Substitutions in a nanobody designed against U6 snRNA-associated Sm-like protein LSm1

Target sequence (eukaryotic LSm1): MSFSNASLCDEVDKKLIVVLRDGKKFIGVMRTFDQFANIILQDTVERIYVGNCYSDKYLGVFFIRGDNVVILGEIVCLEYESIG

Starting nanobody sequence (VHH, 125 residues): EVQLVESGGGLVQPGGSLRLSCAASGVTFSDYAMGWFRQAPGKGREFVATHIYLDGGDRTNYADSVKGRFTISRDNAGNSVYLQMNSLRAEDTAVYYCLFIRISDSSGYSSEQYWGQGTQVTVSS

The two are predicted to dock like this:
Amino acid sequence: MSFSNASLCDEVDKKLIVVLRDGKKFIGVMRTFDQFANIILQDTVERIYVGNCYSDKYLGVFFIRGDNVVILGEIVCLEYESIG
Amino acid sequence: EVQLVESGGGLVQPGGSLRLSCAASGVTFSDYAMGWFRQAPGKGREFVATHIYLDGGDRTNYADSVKGRFTISRDNAGNSVYLQMNSLRAEDTAVYYCLFIRISDSSGYSSEQYWGQGTQVTVSS
């Protein structure tokens, strides 16, 4: 998935899930991006799934190269519906 | 060991200017992100500005609240970044923290982060 500056502007200061080409999943608040869709997240966790469960590893401020992003989505409904 | 030393904070009147400096030591530079966050009393750390050196290019970004008033820059060696703060307002009062992120080329992402101790900026008449 590739993202333009215009589409990323709408996601600033939102809590996002970011799925990378190596399959890792990160959740954090996007604070900034650049013209190459490199992003900086704040309060970032890596969400690690094992079977039907997950754990979160806290990472703090986190940099991601834009060319590693496969999926980027806002965490609102998915987080609410998946947690009992 | 990586260390960040901030300087340049102080008391200034509304409409005034300050220049913050952040010197990094103990680094072997490759690609990186450096920048500034700030924290006002009772609030979380707020993003202010970043400078990213990546793939031989320089990139900057700013929070909307400071665009046009603040300018981030770096020295030629990349060991220091600066934040020129103009047209200061009372809402800019905060402790300003320098951030350094070392970017590894192996994975395309990084959490290797270092923070300074902070420097107080107070905008008050």

The site lay mainly on target strands, where L59 to R65 offered exposed backbone and a largely hydrophobic surface. The binder's CDR3 ran along this segment, CDR2 reached target D34, I40, F63 and R65, and framework residues met target R31, T32, Q42 and V61. Numbering is sequential along each chain and follows no antibody scheme.

All structures and binding effects described here were computed, and none was measured. Each trial altered the best design so far, called the parent.

In trial 1, Q113E in CDR3 reduced predicted binding. Binder Q113 had rested against target V61 and hydrogen-bonded to the backbone of L59 and V61. The variant could not be placed reliably, but glutamate lacks the amide's hydrogen-bond donor, which may explain the loss.

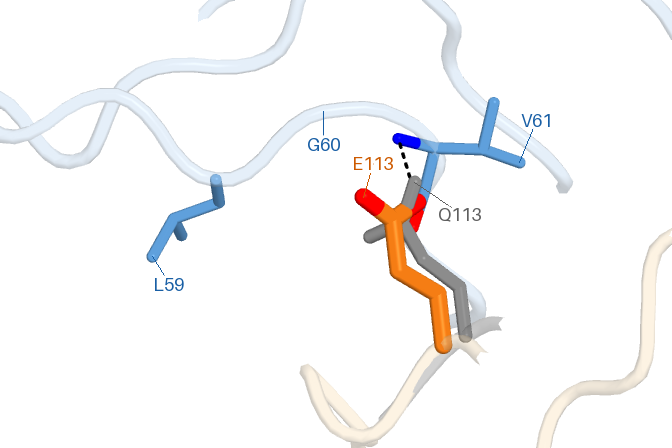
Q113E is shown with target L59, G60 and V61, with the old side chain gray, the new one orange and target residues blue. Only one of the repeated predictions is pictured each time, with dashes for its possible hydrogen bonds; the text follows the consensus of the predictions, so the two can differ.

Trial 2, S110G, also reduced predicted binding. Both serine and glycine formed a backbone hydrogen bond with target F63, so the cost may have come from greater flexibility in this stretch of CDR3.

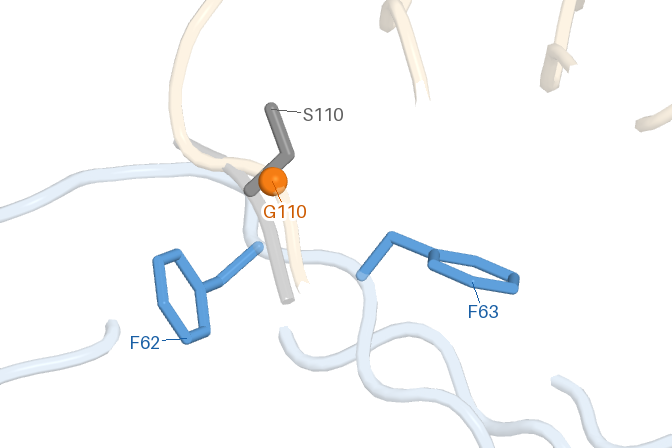
S110G is shown with target F62 and F63.

With S110R in trial 3, predicted binding was greatly reduced, and no dependable model of the complex emerged. Arginine was perhaps too large for a position where the binder's backbone paired with target F63.

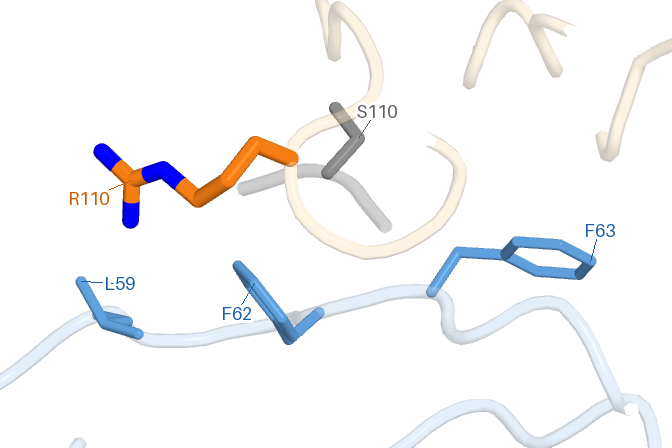
S110R is shown with target L59, F62 and F63.

In trial 4, I101L improved predicted binding and was carried forward. The contact of this CDR3 residue shifted from target V61 to F63. Leucine matches isoleucine in size but branches farther from the backbone, which may have suited this hydrophobic surface better.

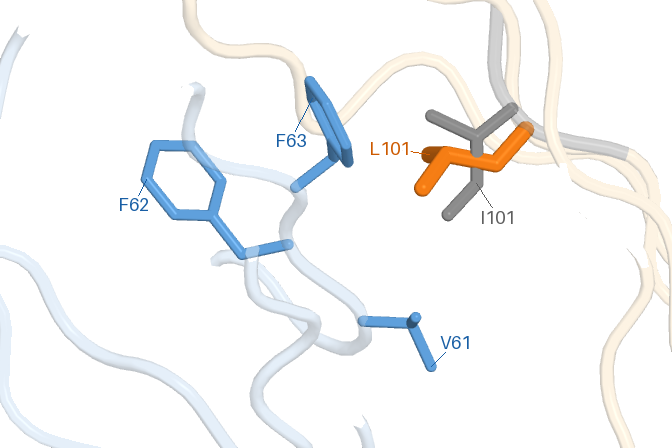
I101L is shown with target V61, F62 and F63.

Trial 5 combined the reversion L101I with G108D, and predicted binding was sharply reduced. In the parent, L101 had touched target F63, and the backbone of G108 had hydrogen-bonded to target R65 and N68. The variant's placement was uncertain, and the loss could not be apportioned between the substitutions.

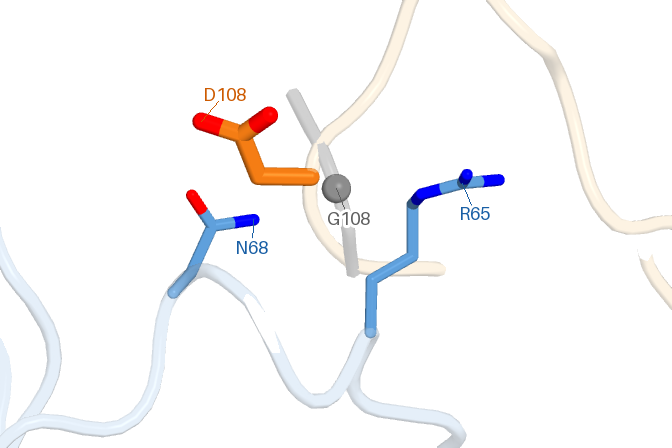
G108D is shown with target R65 and N68.

Y109K, in trial 6, reduced predicted binding. Binder Y109, in CDR3, had lain against target L20, K24, F62 and I64. Lysine kept L20 and F62 and reached F26 but lost K24 and I64, while nearby contacts rearranged. A slender charged chain probably covered this mostly nonpolar patch less well than a ring.

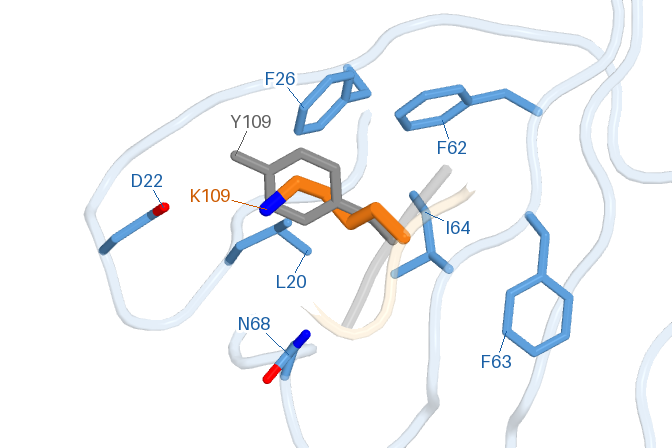
Y109K is shown with target residues including L20, F26, F62 and I64.

Trial 7 introduced S111I, which improved predicted binding and gave the new parent. Serine had touched target L59 and F62, whereas isoleucine made no consistent target contact. Binder T50 gained contact with target I40, binder L101 with target V61, and binder S110 added a hydrogen bond to the backbone of target F63. Hydrogen bonds from binder N61 to target F33 and binder G108 to target N68 were lost. The benefit was presumably indirect, perhaps through the conformation of CDR3.

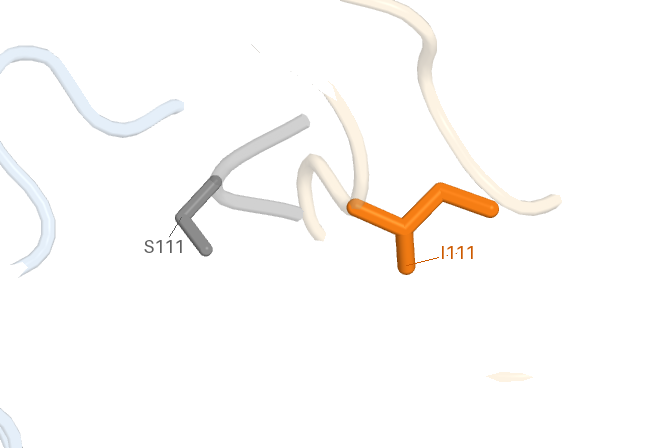
S111I is shown with the old binder laid onto the new pose and no target residue near enough to draw.

After Y109R in trial 8, predicted binding was essentially unchanged, and the parent was kept. Arginine retained target L20, K24 and F62, traded I64 for F26, and formed a salt bridge with D22. That gain may have been offset by the nearby positive charge of target K24 and a lost hydrogen bond between binder N61 and target T32.

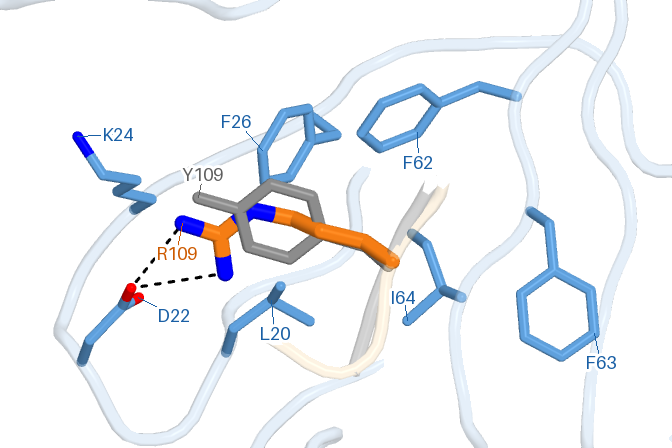
Y109R is shown with target residues including L20, D22, K24, F26 and F62.

Trial 9, I52M in CDR2, likewise left predicted binding about the same and was not retained. Methionine met target I40 and F63 just as isoleucine had, consistent with an even exchange of hydrophobic side chains.

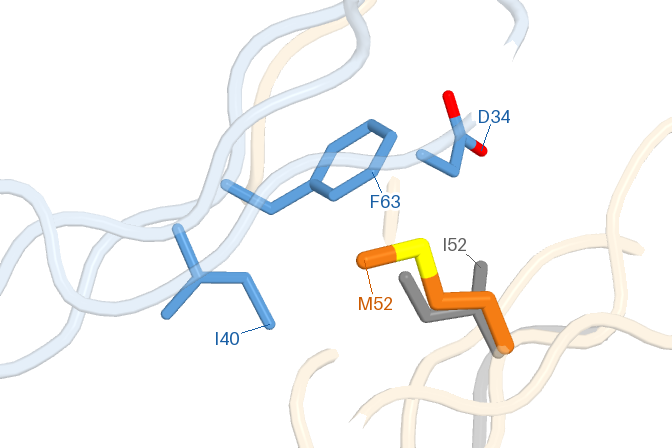
I52M is shown with target D34, I40 and F63.

In trial 10, L101Y greatly reduced predicted binding. Leucine had sat against target V61, and the variant could not be positioned with confidence. A bulky ring with a polar tip may not have fitted there.

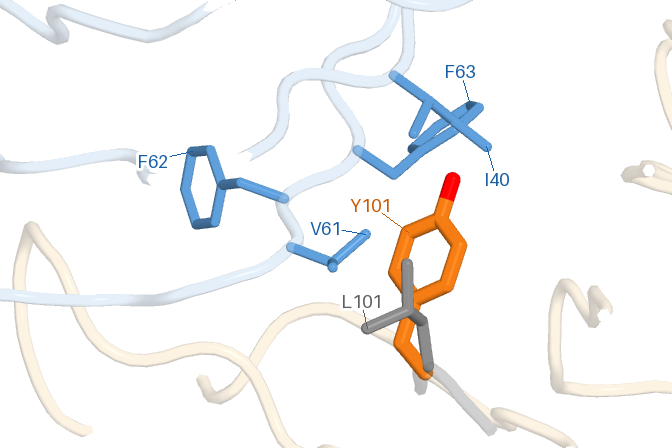
L101Y is shown with target I40, V61, F62 and F63, with the variant laid onto the earlier design's pose.

Trial 11 paired I52F with S107V; predicted binding improved, and both were carried forward. Binder F52 kept target I40 and F63 and extended to D34 and N38, while V107 preserved serine's backbone hydrogen bond to target N68. Binder T50 lost its packing against target I40, and binder N61 its hydrogen bond to target T32. Broader coverage by the ring was a plausible cause of the gain, but neither substitution was tested alone.

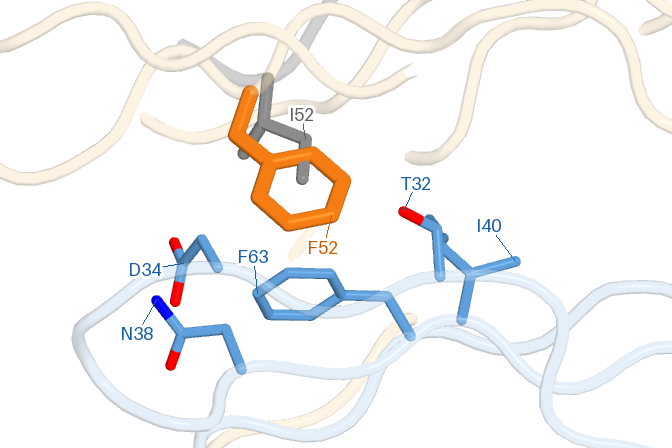
I52F is shown with target T32, D34, N38, I40 and F63.

With G108E in trial 12, predicted binding was reduced. Glutamate kept the backbone hydrogen bond to target R65 and added contact with R65 and N68, and binder D31 gained a salt bridge to target R65. These contacts did not explain the result; the loop may have favored a backbone shape most accessible to glycine.

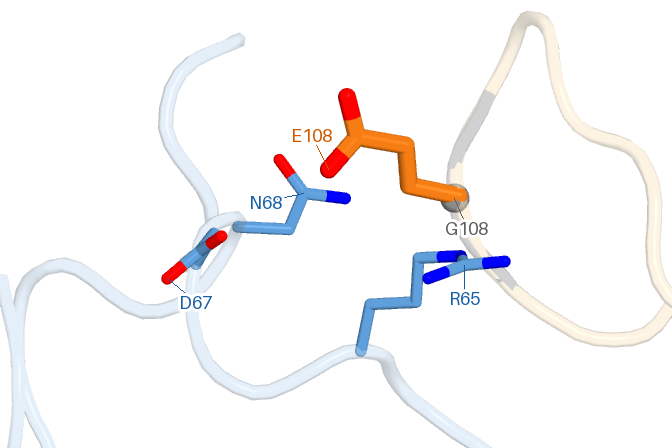
G108E is shown with target R65, D67 and N68.

Y109G, in trial 13, strongly reduced predicted binding. The parent's tyrosine had spanned target L20, K24, F26, F62 and I64, whereas glycine only grazed F62, F63 and I64. Binder V107 also lost its hydrogen bond to target N68. Together with the lysine and arginine variants, this suggested that the patch needed a large side chain, preferably with a flat group.

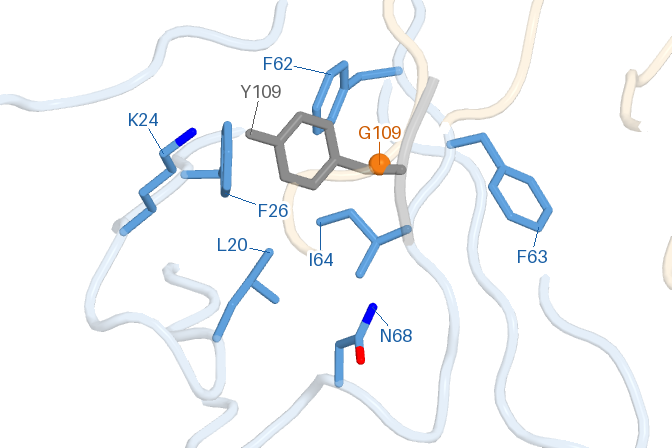
Y109G is shown with target residues including L20, K24, F26, F62 and I64.

Trial 14 tested T50V in CDR2, which left predicted binding roughly unchanged and was not kept. Threonine had only brushed target T32 and I40, and valine brushed T32 alone. Binder N61 gained hydrogen bonds to target T32 and F33 while binder F52 lost target N38, with no evident net effect.

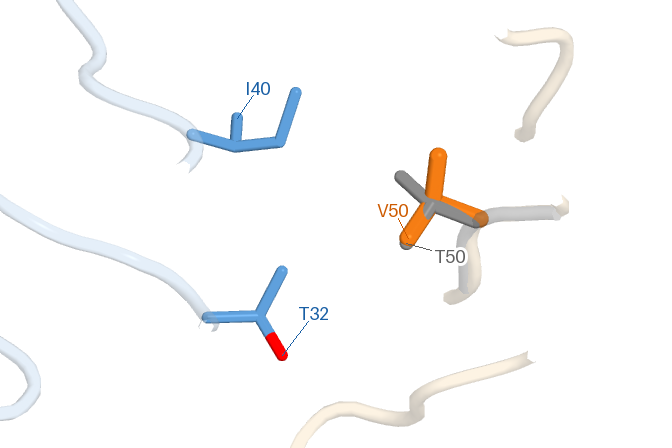
T50V is shown with target T32 and I40.

In trial 15, L54V and G108I together greatly reduced predicted binding. Binder V54 still touched target F63, and I108 kept the backbone bond to target R65 while adding contact with N68. However, the salt bridge from binder R59 to target D34 disappeared, as did the hydrogen bond from binder V107 to target N68. Either substitution, or both, could have disturbed these interactions.

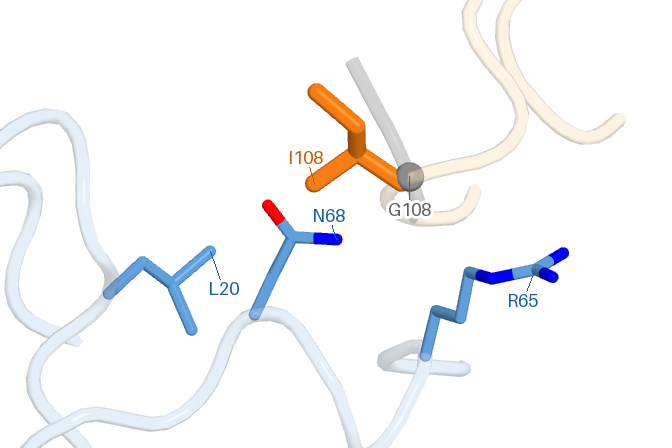
G108I is shown with target L20, R65 and N68.

With L101F in trial 16, predicted binding was much reduced. Where leucine had touched target V61, phenylalanine also reached I40, F62 and F63, but the binder's framework residue F37 lost target Q42. As with tyrosine, the ring may have been too large to let the rest of the interface settle.

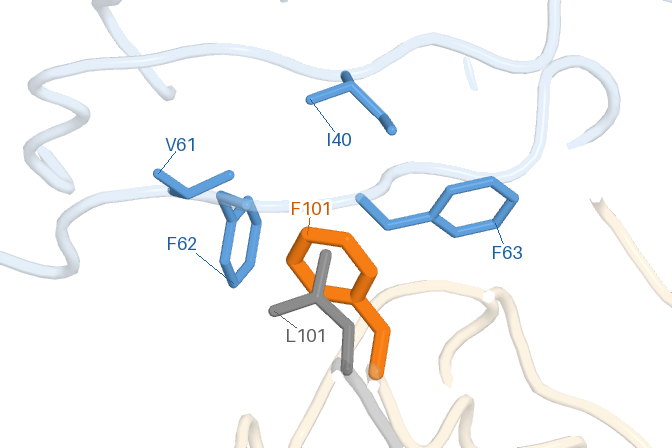
L101F is shown with target I40, V61, F62 and F63.

Trial 17, L101G, also greatly reduced predicted binding. Glycine gave up target V61 and scarcely reached F63. Despite some new contacts elsewhere, binder F37, F52 and L54 lost target Q42, D34 and F63, respectively, suggesting that leucine had supported the surrounding packing.

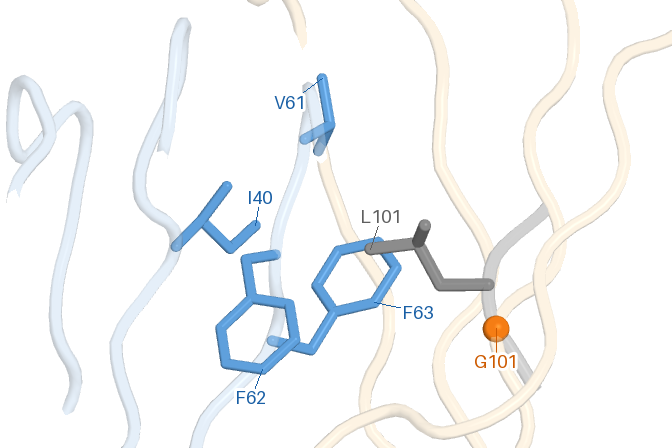
L101G is shown with target I40, V61, F62 and F63.

The best design came from trial 11 and carried I52F, I101L, S107V and S111I. Its predicted binding was greatly improved over the start, and its interface was modelled with confidence.

Final nanobody sequence: EVQLVESGGGLVQPGGSLRLSCAASGVTFSDYAMGWFRQAPGKGREFVATHFYLDGGDRTNYADSVKGRFTISRDNAGNSVYLQMNSLRAEDTAVYYCLFLRISDSVGYSIEQYWGQGTQVTVSS

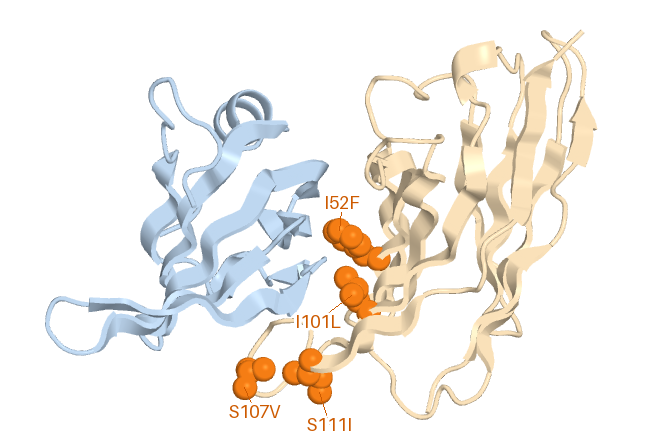
The final complex is shown with the target pale blue, the binder pale orange and the side chains that differ from the start as orange spheres.

Overall, the predictions favored a binder that hydrogen-bonded to the backbone of target L59 to R65 and covered the hydrophobic side chains alongside. Binder G108, S110 and Q113 supplied those bonds, and every design replacing one of them fared worse. Binder position 101, near target V61 and F63, favored a medium aliphatic side chain, with leucine ahead of isoleucine. Position 109 favored tyrosine or arginine over the patch around target L20 and F62. Position 52 accepted hydrophobic residues against target I40 and F63, doing best as phenylalanine together with V107, and position 111 favored isoleucine over serine despite lacking steady contact. Salt bridges from binder D55 to target R65 and binder R59 to target D34 were present in the final design but were not tested directly. The predictions argued against aromatic rings at binder position 101, glycine at 101, 109 or 110, lysine at 109, arginine at 110, glutamate at 113, and the acidic or branched side chains tried at 108.